Biochemist: The target is a type II toxin-antitoxin system HicB family antitoxin: MKLTVDIHKGEKFFIARVPELGVTTQGKTRQEAKKNLKEAVQLHLESMVEYMIEKGNVKFSNNRVISLSK

The starting nanobody, numbered sequentially along its chain, is: QVQLQESGGGLVQAGGSLRLSCAASGRTDSIKLIGWFRQAPGKEREFVATVRWDSSATVYADFVKGRFTLSRDNAKNMVYLQMNSLKPEDTAVYYCGALLRGRDFFPAENYDYWGQGTQVTVSS

The two are predicted to dock like this:
């Protein structure tokens, strides 16, 4: 999976986005926006993985994932 | 149980600012995310922004375009939405919602608890 990082200057903030994940965040500087985007991507991915585990869409055997479903 | 109470709404001229507050009480240690949504008459609740309860990780809807900023004060169990450069199309009832489990945070239907809403009206 290839993720795109798009960062551009808005009026007061740099706007950072990963279009493939639909994740948008911001920062006062380009560096801050990039850092915040990393955290926002981590949040989104964590939330989706936690959901998959809760619903039983992920199975474990000996602490390894043995199946995945959408 | 988690209880949420929004405040800070009101009438403001286009280009103006408002600061919305979401006060959380009850089992606040259960909260993973607080999200702000808005609902204009005849429309579905629309994602505005979300923040992780115990960190600063924040996601904004594309229409925000840097105009809004989320912050939180966990000592007071408060989340704030600073809204600047307001436009008439921002007119809506704004709701905060609590998500207690890891789920996709974009759909409103995934949130477990909601406040009563606070009206924001932006005049031209």
């Amino acid at each position: 999976m290839k993720l795109t990082v798009d960062i551009h200057k808005g009026e007061k903030f740099f706007i950072a986005r990963v279009p493939e994940l639909g994740v948008t965040t911001q920062g006062k500087t380009r560096q801050e926006a990039k850092k915040n985007l990393k955290e926002a991507v981590q949040l989104h991915l964590e939330s989706m993985v936690e959901y998959m585990i809760e619903k039983g869409n992920v199975k474990f055997s000996n602490n390894r994932v043995i199946s995945l479903s959408k | 149980q988690v209880q949420l109470q929004e405040s800070g709404g009101g009438l403001v001229q286009a280009g103006g600012s408002l600061r919305l507050s979401c006060a959380a009480s009850g089992r606040t240690d259960s909260i993973k995310l607080i999200g702000w949504f808005r609902q204009a008459p005849g429309k579905e609740r629309e994602f505005v922004a979300t923040v992780r309860w115990d960190s600063s990780a924040t996601v904004y809807a594309d229409f925000v375009k840097g105009r809004f900023t989320l912050s939180r004060d966990n000592a007071k169990n408060m989340v704030y939405l600073q809204m600047n450069s307001l436009k008439p199309e921002d007119t809506a009832v704004y709701y905060c919602g609590a998500l207690l489990r890891g789920r996709d945070f974009f759909p409103a239907e995934n949130y477990d608890y909601w406040g009563q809403g606070t009206q924001v009206t932006v005049s031209s």

Structural biologist: All structures and binding changes here are computed predictions, not measurements.

Biochemist: The first candidate has T58Q and V59N in CDR2, and R101K in CDR3. T58 makes a backbone hydrogen bond to target T25, V59 rests on target V23 and A40, and R101 forms a salt bridge with target E54. Do these mutations weaken binding?

Structural biologist: Yes, predicted binding falls sharply, leaving no reliable pose. Polar asparagine may suit that hydrophobic patch poorly, but the three effects can't be separated.

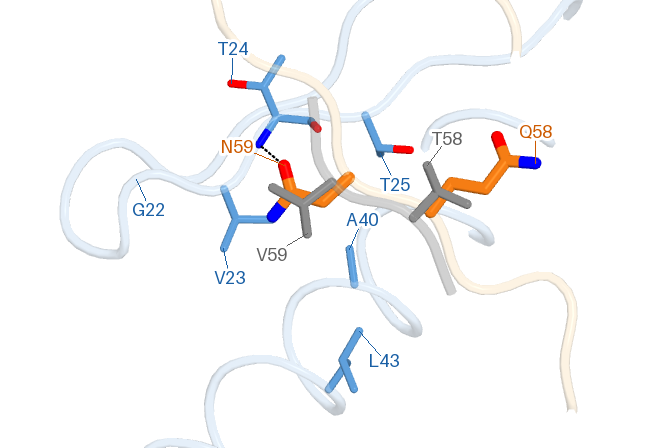
V59N and T58Q near target V23, T25 and A40, with old side chains gray, new ones orange and target residues blue. Each close-up shows one of several predicted models, with close polar atoms joined by dashes; the discussion ignores those that don't recur across predictions.

Biochemist: L33 in CDR1 touches target L43. R103 in CDR3 lies against target Y51 and shares a backbone hydrogen bond with target S47. With L33P and R103K, does the binder hold on differently?

Structural biologist: Yes, it is predicted to lose hold badly. Proline might distort CDR1, though either mutation could be responsible.

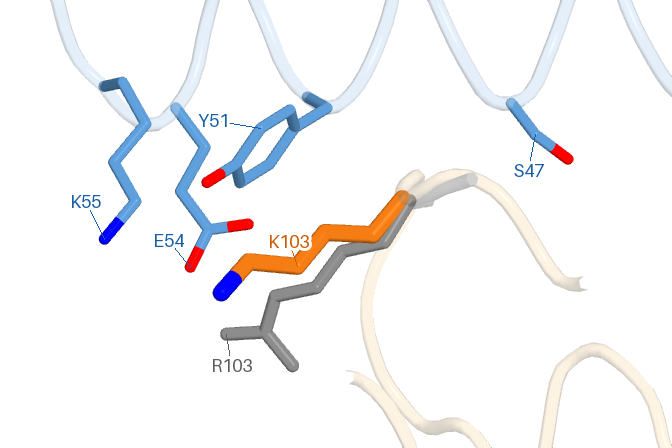
R103K laid onto the earlier pose, near target S47 and Y51.

Biochemist: L33F changes that same leucine, and S56Y replaces a CDR2 serine that grazes target E39. Gain, loss or neutral?

Structural biologist: A large predicted loss, with no settled placement. One or both rings may be too bulky.

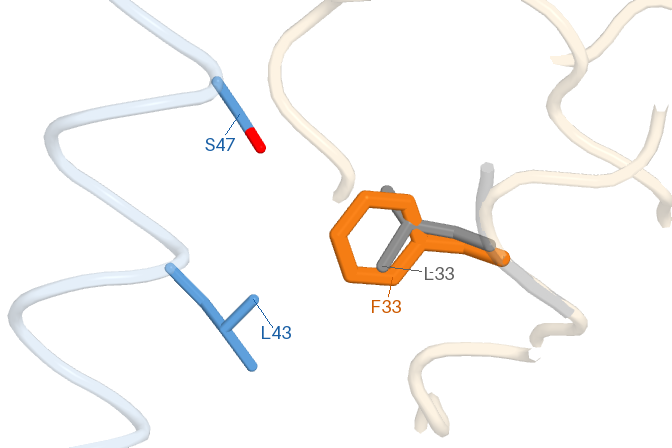
L33F beside target L43 and S47.

Biochemist: R103F alone replaces the arginine against target Y51. Suppose I claim it binds better. Do you agree?

Structural biologist: I disagree; it is expected to bind far worse. No dependable pose shows why, but a rigid ring may be a poor substitute for a flexible, positive chain beside an acidic stretch of helix.

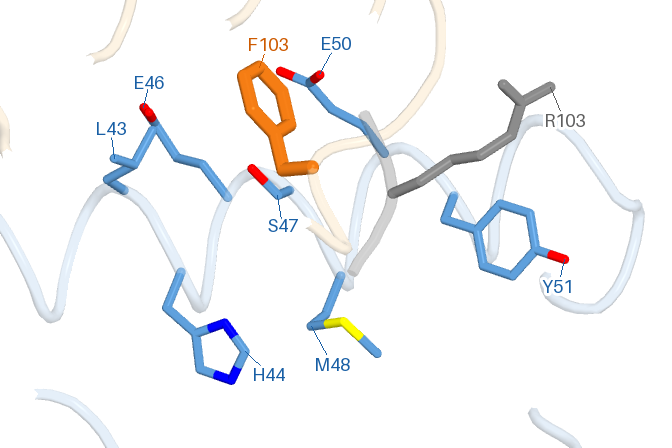
R103F laid onto the earlier pose, near target S47, E50 and Y51.

Biochemist: Take A57F, R103K and P107N. A57 in CDR2 nestles against target E39 and L43, R103 meets target Y51, and P107 in CDR3 has no lasting contact. Is the complex stronger or weaker?

Structural biologist: Much weaker, as modelled. Phenylalanine could crowd the helix, or losing proline could loosen CDR3, but the geometry is too uncertain to tell.

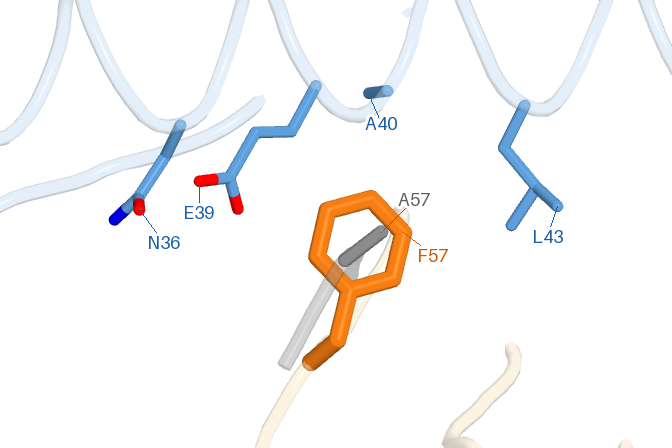
A57F near target E39, A40 and L43.

Biochemist: L33D and S56N change the residues beside target L43 and E39. Do they weaken binding?

Structural biologist: Yes, severely in the prediction, with no clear docking arrangement. Putting a charge against the target's leucine is a plausible cost.

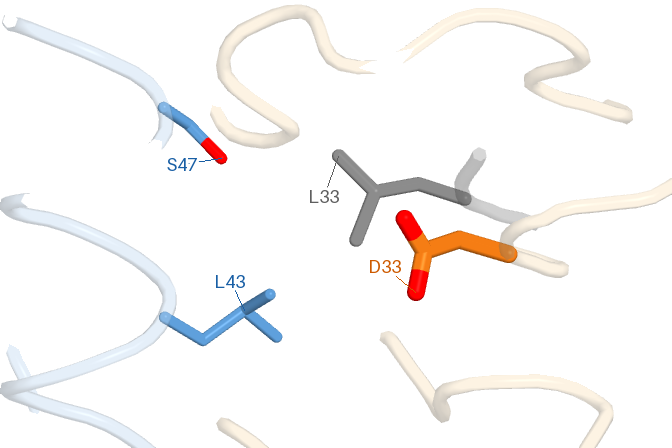
L33D beside target L43 and S47.

Biochemist: If we swap in T58S and R103K, where the backbone bonds to target T25 and S47 respectively, does the hold change?

Structural biologist: Not really; predicted binding is about the same, so the starting design remains our template. S58 keeps its bond and K103 still touches target Y51, although the backbone bonds from binder positions 102 and 103 disappear. Lysine seems tolerable, which points suspicion at its partner mutations in the earlier losses.

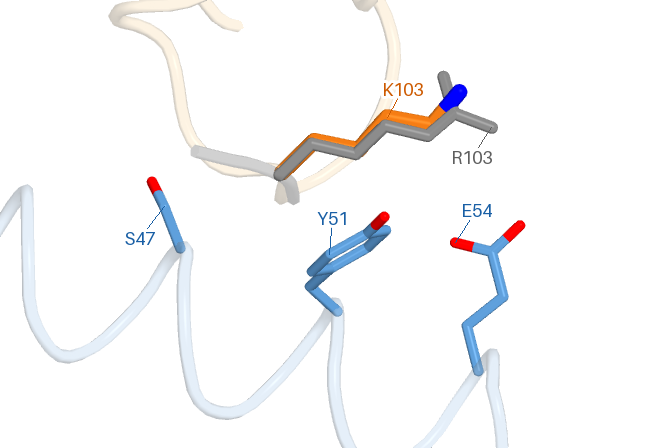
R103K near target S47, Y51 and E54.

Biochemist: Now A57V, T58Q and D104N. A57 touches target E39 and L43, T58 bonds to target T25, and D104 in CDR3 leans on target M48. Gain, loss or neutral?

Structural biologist: A predicted gain, and all three enter the template. V57 adds contact with target A40, while Q58 and N104 keep their predecessors' contacts. Valine may fill a small gap against the helix, though its contribution isn't isolated.

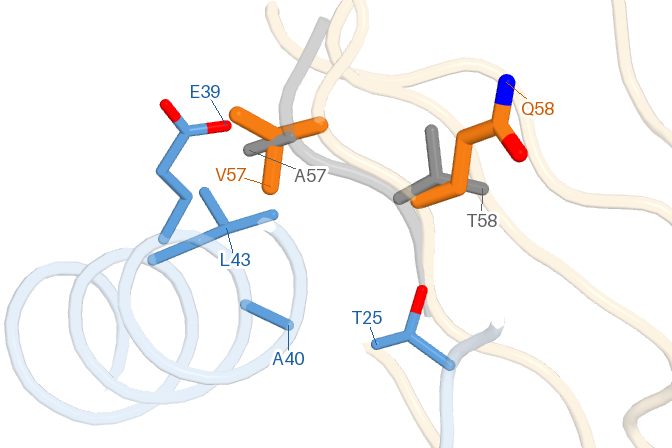
A57V and T58Q near target T25, E39, A40 and L43.

Biochemist: L33F alone replaces the leucine against target L43. My claim is that it beats the new template. Agree or disagree?

Structural biologist: Disagree; computed binding is far worse, with no convincing pose. Phenylalanine is hydrophobic too, so size and shape probably matter here.

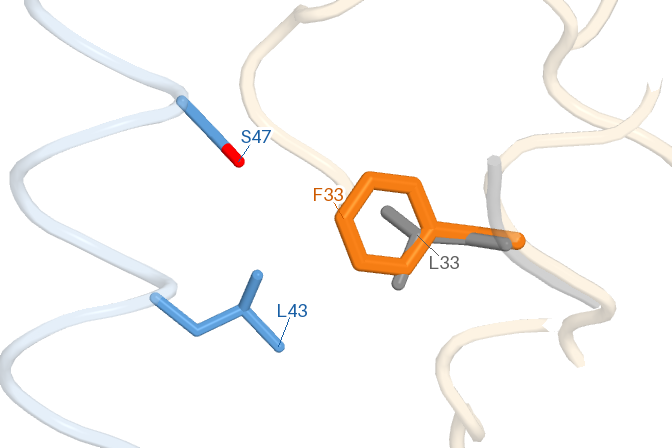
L33F beside target L43 and S47.

Biochemist: R52 in CDR2 forms a salt bridge with target E46. Does R52H strengthen or weaken the complex?

Structural biologist: It greatly weakens the predicted complex. Histidine is shorter and mostly neutral, so it probably cannot maintain that bridge.

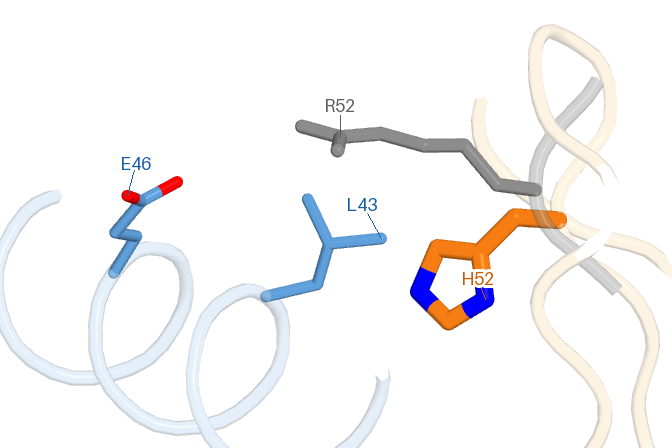
R52H near target L43 and E46.

Biochemist: L33V and R101E alter the leucine on target L43 and the arginine paired with target E54. Do they weaken binding?

Structural biologist: Yes, the predicted drop is large, and the pose becomes uncertain. Glutamate could repel target E54, and valine may fall short of target L43.

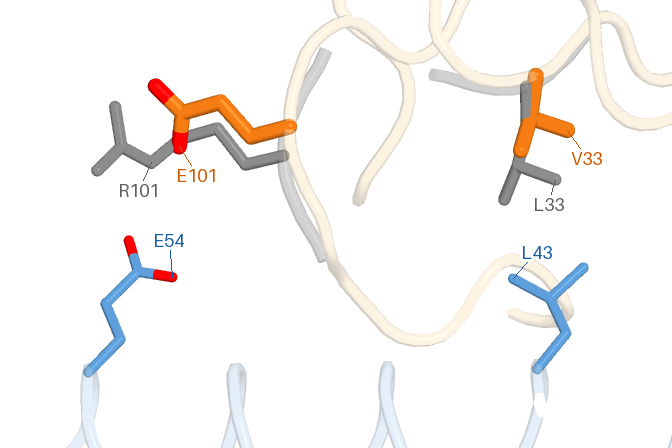
R101E and L33V with target E54 and L43.

Biochemist: Q58 bonds to target T25, R103 touches target Y51, and F105 in CDR3 sits on target L43 and H44. With Q58T, R103I and F105L, is the hold any different?

Structural biologist: Yes, the modelled hold is far poorer. Threonine was accommodated at the start, so I suspect the lost charge at 103 or the lost ring at 105.

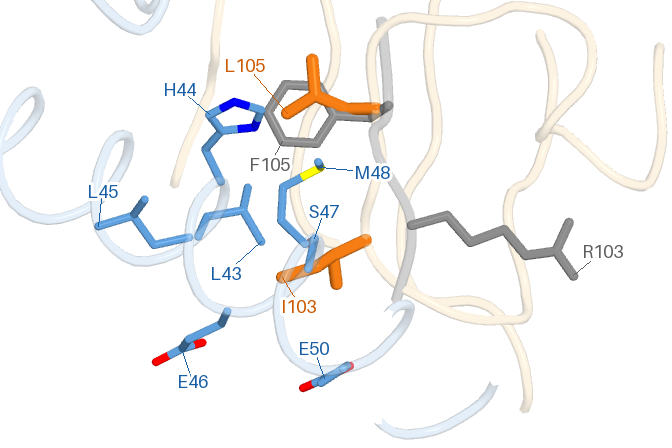
R103I and F105L laid onto the earlier pose, near target L43, H44 and S47.

Biochemist: V57L changes the valine against target E39, A40 and L43. It comes with R101E and F105L, at the contacts with target E54 and H44. Gain, loss or neutral?

Structural biologist: A heavy predicted loss, without a trustworthy pose. Crowding, charge repulsion and reduced aromatic packing are all possible.

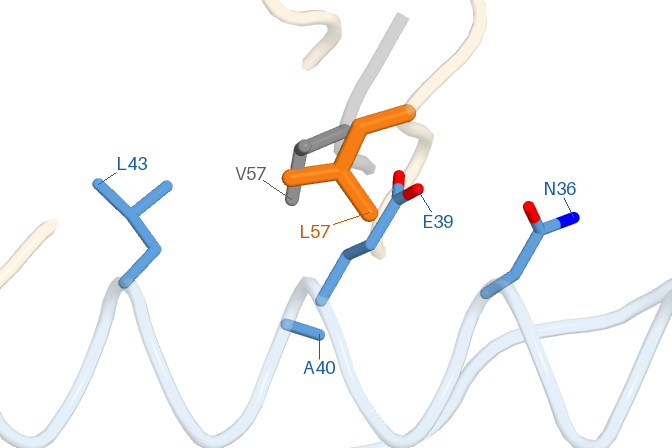
V57L near target E39, A40 and L43.

Biochemist: F106 in CDR3 rests against target H44. Say I call F106Y the better binder. Would you agree?

Structural biologist: No, it is predicted to bind worse. Y106 still meets target H44, while binder S85 gains a hydrogen bond to target E11 and F105 reaches target S47. However, V59 loses target V23, and G102 and R103 lose their contacts with target Y51. Accommodating the hydroxyl may shift the whole binder.

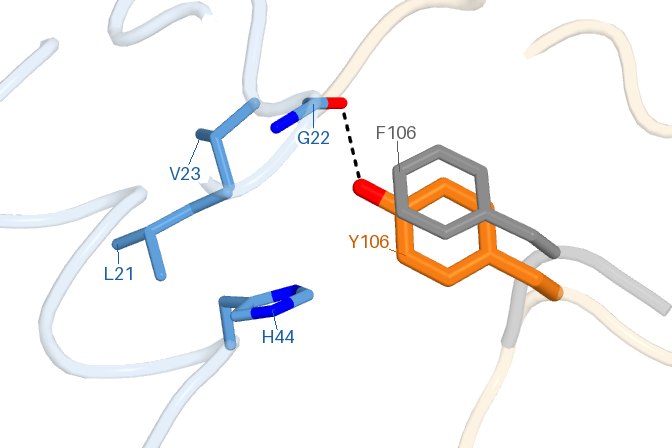
F106Y near target L21, V23 and H44.

Biochemist: R103L and N104M replace the residues lying on target Y51 and M48. Do they strengthen or weaken the complex?

Structural biologist: They weaken it greatly in the prediction. Every candidate so far with a hydrophobic residue at 103 fares badly, suggesting a need for positive charge, although methionine may contribute here.

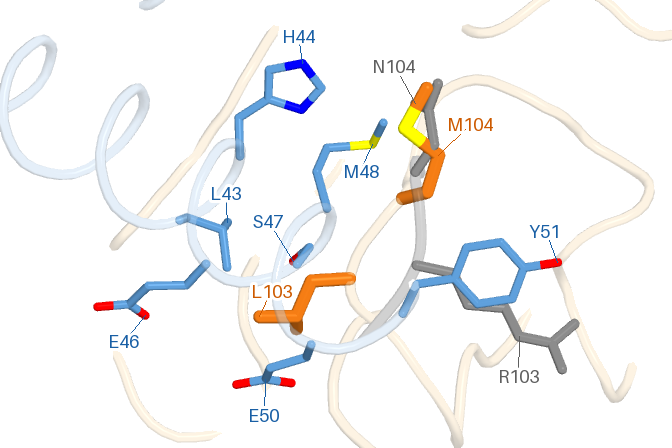
R103L and N104M laid onto the earlier pose, near target M48 and Y51.

Biochemist: G102 in CDR3 shares a backbone hydrogen bond with target Y51. Does G102L weaken binding?

Structural biologist: No, it strengthens predicted binding and joins the template. Leucine lies along target E46, S47 and E50. That packing apparently outweighs losing the glycine's bond, binder K32's salt bridge to target E50, and N104's contact with target M48.

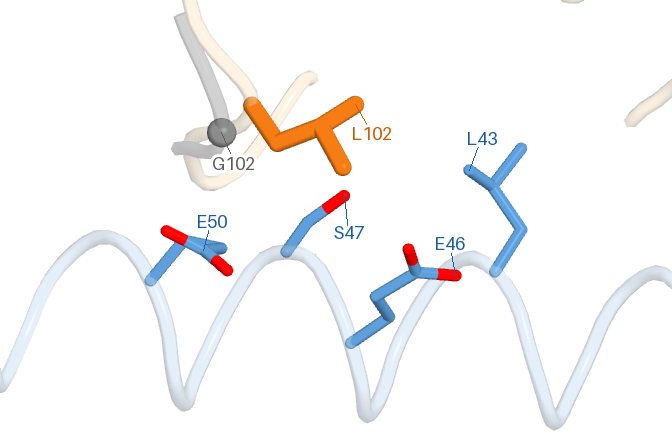
G102L near target E46, S47 and E50.

Biochemist: D54 in CDR2 has no stable contact, and N104 now only brushes target H44 and S47. With D54S and N104D, does the binder hold on differently?

Structural biologist: Yes, it is expected to hold on better, and both mutations are kept. The restored D104 touches target M48 and Y51, and binder N110 now packs against and hydrogen-bonds to that tyrosine. S54 still has no consistent partner. CDR3 may settle better, but neither mutation can take sole credit.

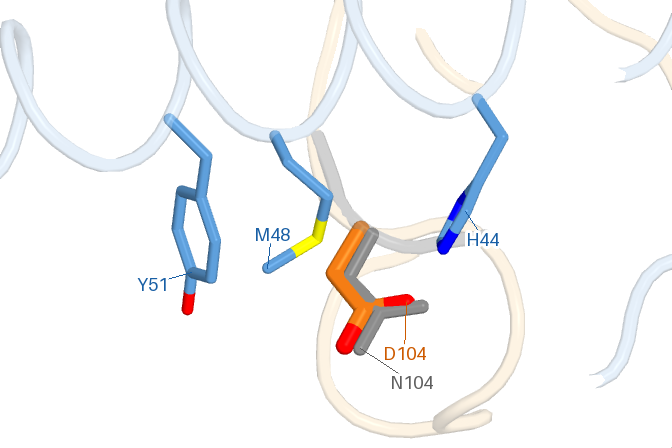
N104D near target H44, M48 and Y51.

Biochemist: Which design comes out best overall?

Structural biologist: That last candidate, with a confidently modelled interface and far better predicted binding than the start. It carries D54S, A57V, T58Q and G102L: QVQLQESGGGLVQAGGSLRLSCAASGRTDSIKLIGWFRQAPGKEREFVATVRWSSSVQVYADFVKGRFTLSRDNAKNMVYLQMNSLKPEDTAVYYCGALLRLRDFFPAENYDYWGQGTQVTVSS

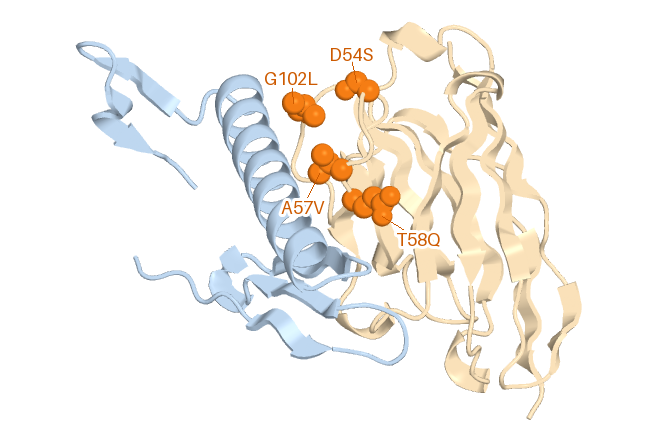
The final complex, with the target pale blue, the binder pale orange and side chains that differ from the start as orange spheres.

Biochemist: So what does this target want from a binder?

Structural biologist: The predictions favor gripping both its strands and its helix. On the strands, binder Q58, Y60 and F68 make backbone hydrogen bonds to target T25, T24 and Q26, and binder D62 pairs with target R17, though those three framework positions were never varied.

Along the helix, they favor positive charges facing the target's glutamates: binder R52 for E46, and R101 and R103 for E54, with lysine apparently tolerated at 103. They also favor closely fitted hydrophobic side chains on the binder, with valines at 57 and 59, leucine at 102 and phenylalanines at 105 and 106, while D104 and N110 engage target Y51.

They argue against histidine at 52, hydrophobic residues at 103, a hydroxyl at 106 and replacing L33, even though that leucine isn't among the final design's main contacts. Bulk at 57, polarity at 59, negative charge at 101 and leucine at 105 also look unfavorable, but that evidence comes only from combined mutations.